Mutating a nanobody against the N-terminal edge of a bacterial STAS domain

The nanobody covered a surface of a bacterial STAS domain-containing protein formed by the N-terminal strand and a neighbouring helix. The strand offered backbone groups for hydrogen bonding, and the helix a partly hydrophobic face. All structures and effects described here came from computation, and none was measured in an experiment.

Target sequence: MFRVKQVRDVSVIDTEGELSRNNMHIFENILEHLSQSDCRNVVLNLGKLRHLDYRLVQRIVDRVIQFQCDGGDLKMANASMYIRQILQAMGVEEEMYGTVEEALLSFLQGEPSGELQ

Starting nanobody sequence: QVQLQESGGGLVQAGGSLRLSCAASGRTSSILNMGWFRQAPGKEREFVAAVSSIDGSTYYADSVKGRFTISRDNAKNTVFLQMNSLKPEDTAVYYCAGASNVYDVGSLSNYDYWGKGTQVTVSS

Predicted structure:
């Protein structure tokens, strides 16, 4: 399940359940919608995500790079230890934020999510 | 803050047509579905139609399929409900609604933003 909310000029995508081949296209369509709506700063809230298909991690990385190239960022926050371990095993080197609030604050400080892989 | 403004309601004879519009303003990027609900006197508010902002998929209540068509402006901030072959049973206040999720498009409780409604009256 995906839900979008706005906090000032940042879009927060809440994720719940799984991110799999069955719903990755929905997630990517949401990102495209935000990009077309001139939303350049996005936080992916992983707090209720219980499963992540590891084969999708590179597609997520590609989207982070796309947002960075477009002058914004796609930051990840609130991941469980399980989800964090999948991301790290797939070569994600970006410091993930412990909370959504920390990710939101990082846009004020200009911190990039960094290179993933 | 999202605001939804309906227009196009009115009085029409049975068998006639009417087109409703809903303009969204404010921070509309959180709107992933837009739709229409209606409420007849003494009844619960019920789902009519919805359209996805992210892929354009459309959804209809069984009672309006084949008669009503929902569509979007290419600018993605306005939704239209074309109502054809109107029946007295379609008489209701029609509400525009917006949801920040992509699931349960027919469920009243999943809609976060609401217009004030516009009256549609279908006479015999």
């Amino acid at each position: 399940m995906f839900r979008v909310k706005q906090v000032r000029d940042v879009s927060v995508i809440d994720t719940e359940g799984e991110l799999s081949r069955n719903n990755m296209h929905i997630f990517e369509n949401i990102l495209e919608h935000l990009s077309q709506s001139d939303c350049r700063n996005v936080v992916l809230n992983l707090g209720k995500l219980r499963h992540l298909d590891y084969r999708l991690v590179q597609r997520i990385v590609d989207r982070v790079i796309q947002f960075q190239c477009d002058g914004g960022d796609l930051k990840m926050a609130n991941a469980s230890m399980y989800i964090r371990q999948i991301l790290q095993a797939m070569g994600v080197e970006e410091e993930m934020y412990g909370t959504v609030e920390e990710a939101l604050l990082s846009f004020l400080q200009g911190e990039p999510s960094g290179e993933l892989q | 803050q999202v605001q939804l403004q309906e227009s196009g309601g009115g009085l029409v004879q049975a068998g006639g047509s009417l087109r409703l519009s809903c303009a969204a303003s404010g921070r509309t990027s959180s709107i992933l579905n837009m739709g229409w609900f209606r409420q007849a006197p003494g009844k619960e508010r019920e789902f009519v139609a919805a359209v996805s902002s992210i892929d354009g998929s459309t959804y209809y209540a069984d009672s309006v399929k084949g008669r009503f068509t929902i569509s979007r402006d290419n600018a993605k901030n306005t939704v239209f409900l074309q109502m054809n072959s109107l029946k007295p049973e379609d008489t209701a206040v029609y509400y525009c609604a917006g949801a920040s999720n992509v699931y349960d498009v027919g469920s009243l409780s999943n809609y976060d933003y609401w217009g004030k409604g516009t009256q549609v009256t279908v006479s015999s």

Residues are numbered sequentially along each chain, without an antibody numbering scheme. On the target, the strand ran from M1 to V7, and the helix carried I26, N29, I30 and H33. The nanobody's CDR1 bridged the two, CDR2 rested on the helix, and CDR3 lay along the start of the strand, where its D112 formed a salt bridge with target R3. Each mutant was compared with the template, meaning the best design up to that point, and mutations always refer to the nanobody.

1. S29R/S100F replaced two serines. S29 in CDR1 had hydrogen-bonded to target Q6 and, through its backbone, to H33, while S100 in CDR3 had bonded to target R3 and paired backbone to backbone with V4. Predicted affinity was far lower, and the starting design remained the template. The complex could not be modelled reliably. Large side chains may have obstructed the close approach that backbone bonds need, though either mutation could have been responsible.

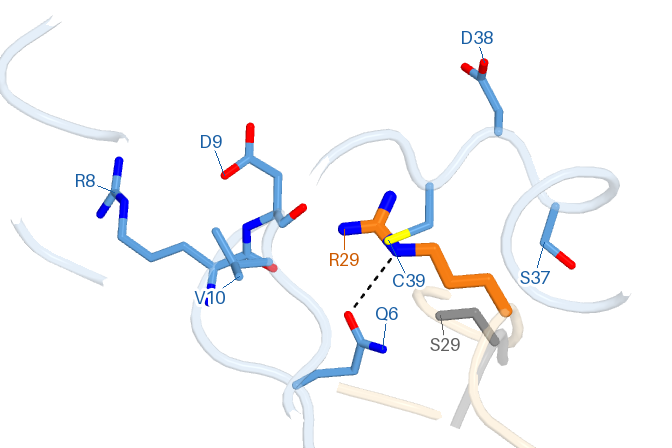
S29R with target residues including Q6, R8 and S37; in the close-ups, the old side chain is gray, the new one orange and the target blue. Throughout, dashed lines are the polar contacts of just the one model drawn; only those that persist from model to model count as bonds in the text.

2. S30T/S100N altered S30 in CDR1, which had packed against target V4, and S100, with its bonds to target R3 and V4. The mutant was predicted to bind more tightly and became the template. T30 reached across target V4, K5 and Q6. N100 lacked the bond to R3 in this model, but kept the backbone pairing and added a hydrogen bond to the V4 backbone. Nearby, nanobody V102 now paired with the backbone of target F2 and packed against F2 and I26. An extra methyl group and a short amide seem to have seated the loops better along the strand, although their contributions could not be separated.

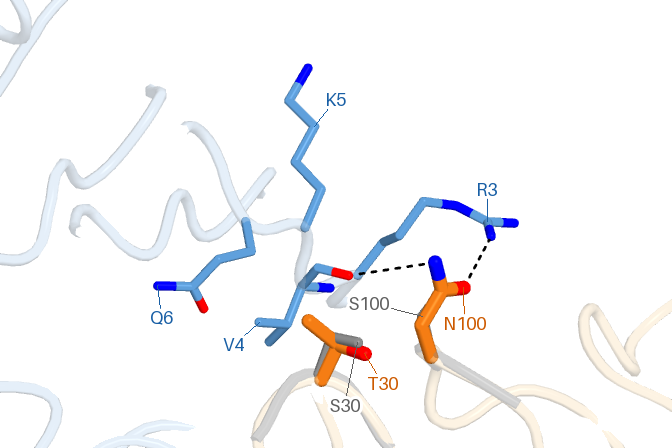
S30T and S100N beside target R3, V4, K5 and Q6.

3. S29A removed the hydroxyl from the serine that had bonded to target Q6 and, by its backbone, to H33. This was predicted to be beneficial and was carried forward. A29 retained only the backbone bond to H33, and nanobody N100 gained packing against target R3. The bond to Q6 was evidently dispensable, perhaps because it did not repay the cost of taking a hydroxyl out of water.

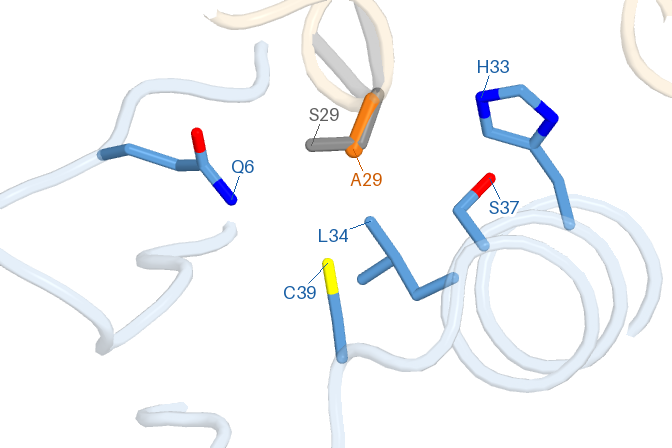
S29A among target Q6, H33, L34, S37 and C39.

4. R27Y/N100Y put tyrosines into CDR1 and CDR3. R27 had lain against target Q6 and bonded to its backbone, and N100 had by now been hydrogen-bonding to both target R3 and V4. By the model, this mutant was much less likely to bind, and it was discarded. No dependable binding geometry emerged. As with phenylalanine, a ring at position 100 may have disrupted the strand pairing, but the loss of R27 could also have mattered.

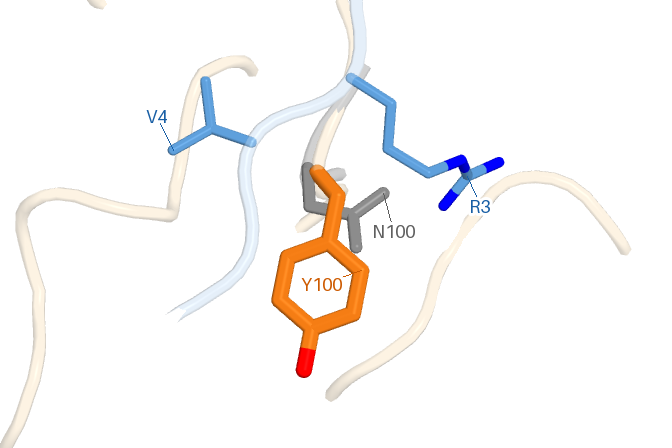
N100Y next to target R3 and V4.

5. V102L lengthened the CDR3 residue that had paired with the backbone of target F2 and packed against F2 and I26. The mutation was computed to be unfavorable, so valine stayed. L102 only grazed those residues, the backbone bond was gone, and nanobody N100 no longer packed on target R3. Valine's compact, β-branched shape favors an extended backbone, and the longer leucine probably pushed this stretch off the strand.

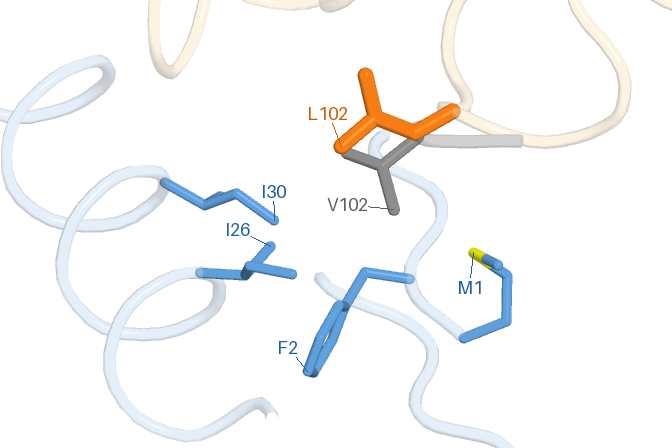
V102L with target M1, F2, I26 and I30.

6. I31P changed a CDR1 residue whose contact had been a backbone hydrogen bond to target H33. Predicted affinity fell sharply, and the template was unchanged. The model found no convincing way to dock the mutant. Proline lacks an amide hydrogen and restricts the backbone, so it could have removed the bond directly or distorted the loop.

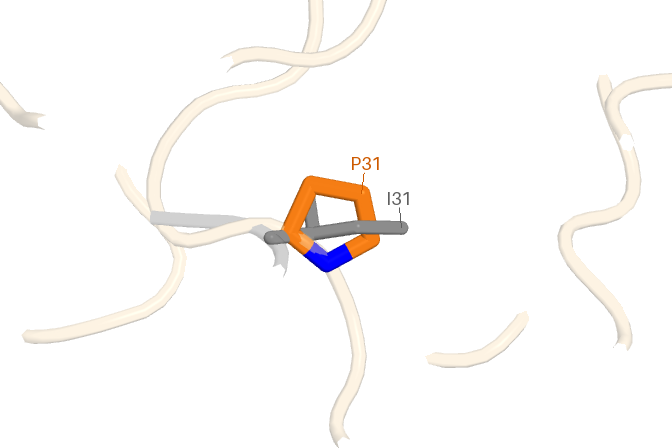
I31P, with no target residue near enough to be drawn.

7. R27E/N101R reversed the charge of R27, which had packed on target Q6 and bonded to its backbone, and added a charge at N101 in CDR3, which had packed on target R3. The pair was predicted to be deleterious and was not kept. E27 still lay against Q6 but made no hydrogen bond to it. R101 still packed on R3, bringing like charges together. The lost bond, the repulsion or both could account for the result.

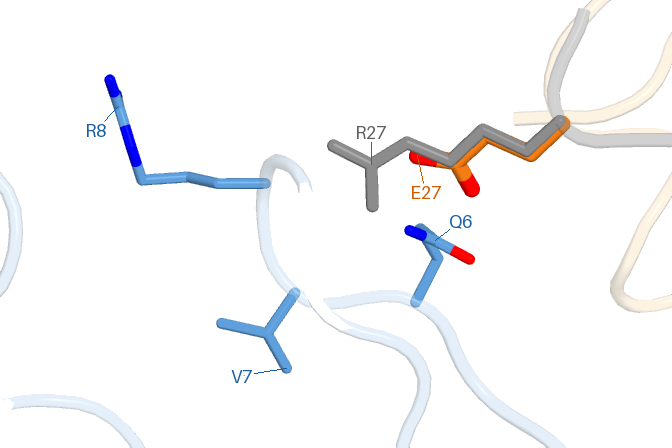
R27E beside target Q6, V7 and R8.

8. T28V/N101V exchanged two polar residues for valine. T28 in CDR1 had only brushed target H33, whereas N101 had packed on target R3. This mutant was predicted to bind much more weakly and was dropped. Both valines made the same contacts as their predecessors, but nanobody R27 lost its bond to the backbone of target Q6, and nanobody V102 lost its pairing with F2. The original polar residues may therefore have helped hold their neighbours in position.

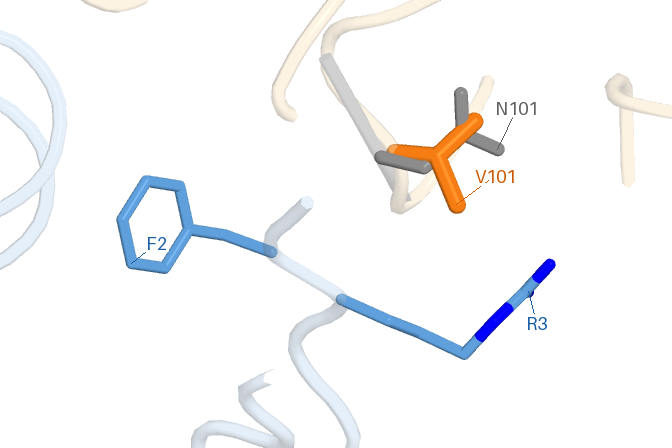
N101V with target F2 and R3.

9. A29K/N100Q lengthened A29, whose backbone had bonded to target H33, and N100, which had engaged target R3 and V4. The combination was computed to be strongly unfavorable and was set aside. Its placement on the target was uncertain. Glutamine preserves the amide, so if position 100 was the cause, even one extra methylene was too much. Lysine at 29, like arginine earlier, may equally have been too long.

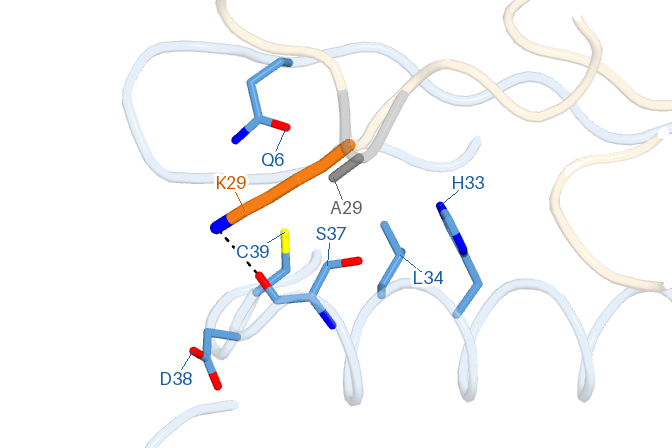
A29K among target residues including Q6, H33, L34 and S37.

10. L32Q/N100W changed L32 in CDR1, which had packed between target V4 and I30, along with N100 and its contacts to target R3 and V4. Predicted affinity was much lower, and neither mutation was retained. There was no trustworthy complex to inspect. Glutamine would have brought a polar group into a hydrophobic patch, and tryptophan considerable bulk to the paired strand, so both were plausible causes.

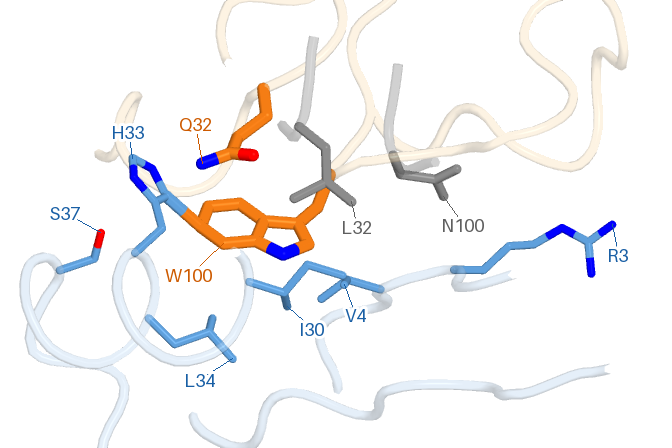
L32Q and N100W with target residues including R3, V4, I30 and H33.

11. T30E/L32F altered T30, which had covered target V4, K5 and Q6, and L32, which had touched target V4 and I30. The model judged the mutant far less likely to bind, and the template stood. No well-defined arrangement was obtained. Phenylalanine may have been too large for the leucine site, or glutamate poorly suited to lying against V4, despite the positive K5 nearby.

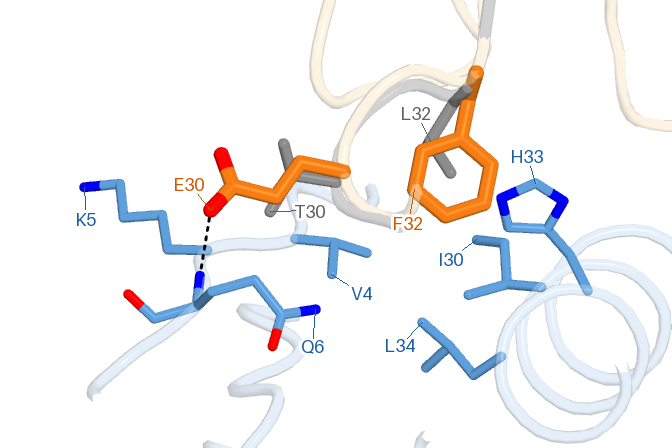
T30E and L32F with target residues including V4, K5, Q6 and I30.

12. T28H placed an imidazole where threonine had made only glancing contact with target H33. It was predicted to be deleterious, and threonine was kept. H28 found no stable partner on the target, and nanobody R27 again lost its bond to the backbone of target Q6. That loss had also accompanied valine at 28, suggesting that threonine helped shape CDR1.

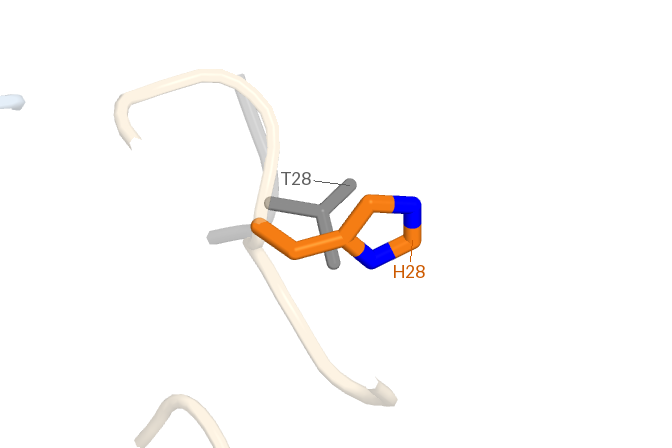
T28H, with no target residue within drawing range.

13. N100L/V102A changed both CDR3 residues that had paired with the target strand, N100 at V4 and V102 at F2. They had also packed on target R3 and on F2 and I26, respectively. The mutant was predicted to bind far more weakly and was rejected. The model could not settle on a binding mode. Leucine cannot make asparagine's side-chain hydrogen bonds, and alanine offers less packing surface than valine, so the pairing may have lost support at both ends.

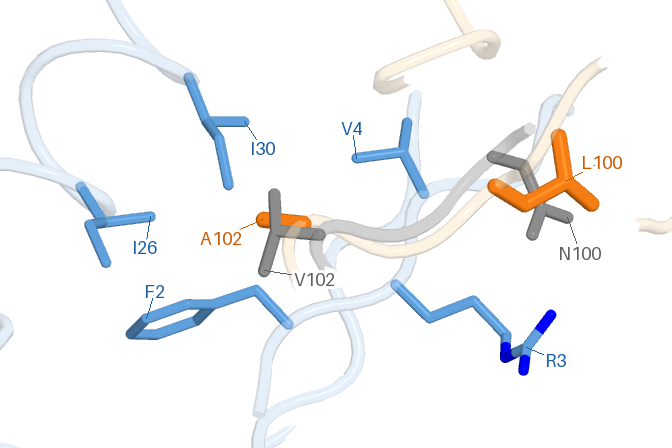
N100L and V102A with target F2, R3, V4, I26 and I30.

14. Y103W enlarged the CDR3 aromatic that had rested on target M1. The mutation was predicted to be neutral, and the template kept tyrosine. W103 packed on both M1 and R3 of the target. The added contact brought no clear gain, perhaps because this position lay at the rim of the interface.

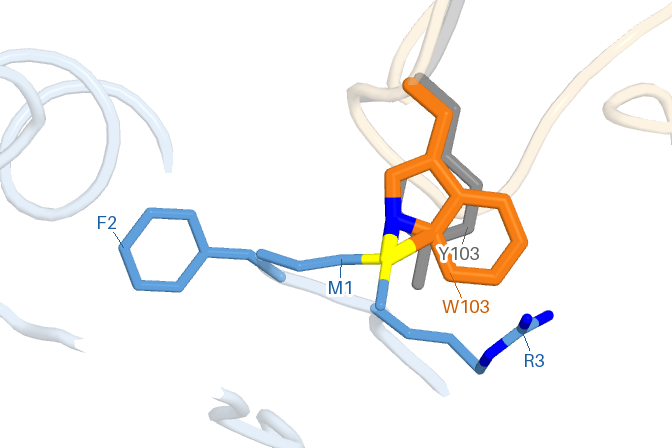
Y103W beside target M1, F2 and R3.

15. Y103R/S109E introduced opposite charges into CDR3, at Y103, which had packed on target M1, and S109, which had no persistent contact with the target. Predicted affinity was higher, and the mutant became the template. R103 still packed on M1 but sat near the like charge of target R3, while E109 remained out of steady contact. These contacts did not explain the improvement, and neither mutation was tested alone.

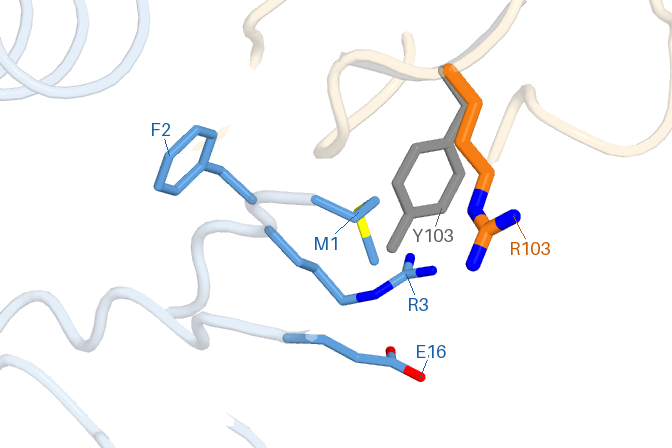
Y103R with target M1, F2, R3 and E16.

16. S53R/I54V changed CDR2, where S53 had skimmed target H33 and I54 had packed against target N29, I30 and H33. The pair was computed to be unfavorable and was not adopted. R53 made no more contact than serine had. V54 kept N29 and I30 but no longer reached H33, and nanobody I31 lost its backbone bond to that histidine. The shorter side chain probably left H33 less well held, although the arginine may have contributed.

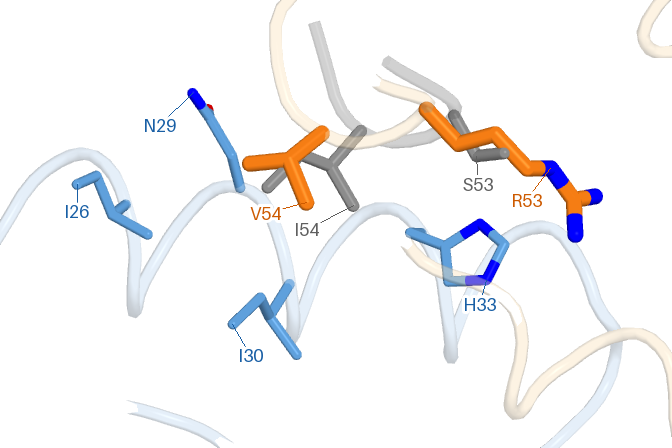
S53R and I54V with target I26, N29, I30 and H33.

The best design overall was mutant 15, which carried S29A/S30T/S100N/Y103R/S109E. Its predicted affinity was far higher than that of the starting nanobody, and its interface was modelled with confidence.

Final nanobody sequence: QVQLQESGGGLVQAGGSLRLSCAASGRTATILNMGWFRQAPGKEREFVAAVSSIDGSTYYADSVKGRFTISRDNAKNTVFLQMNSLKPEDTAVYYCAGANNVRDVGSLENYDYWGKGTQVTVSS

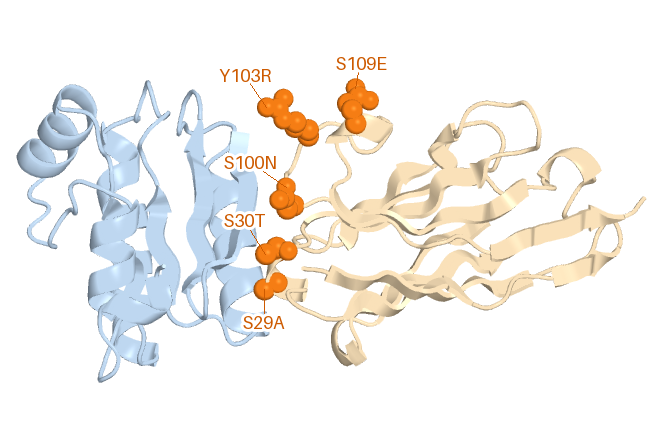
The whole final complex, with the target pale blue, the nanobody pale orange and the side chains that differ from the start as orange spheres.

For this target, the predictions favored a binder that paired with the strand backbone at F2 and V4 while gripping the helix around I30 and H33. In the nanobody's CDR3, that meant a short polar residue at 100, with asparagine in the best design, asparagine at 101 against target R3, and valine at 102 against target F2 and I26. Position 103 was more permissive, with tyrosine, tryptophan and arginine all packing on target M1.

In CDR1, the favored residues were arginine at 27 to bond to the target backbone, threonine at 28 to support it, alanine at 29, threonine at 30 along the strand, and leucine at 32 against target V4 and I30. The backbones of nanobody residues 29 and 31 bonded to target H33, which isoleucine at 54 in CDR2 also covered.

Taken singly, proline at 31, leucine at 102 and histidine at 28 were predicted to weaken binding. The predictions also argued against long basic residues at 29, anything bulkier or less polar than asparagine at 100, a polar or aromatic residue at 32, and a shorter one at 54, though these were seen only in double mutants.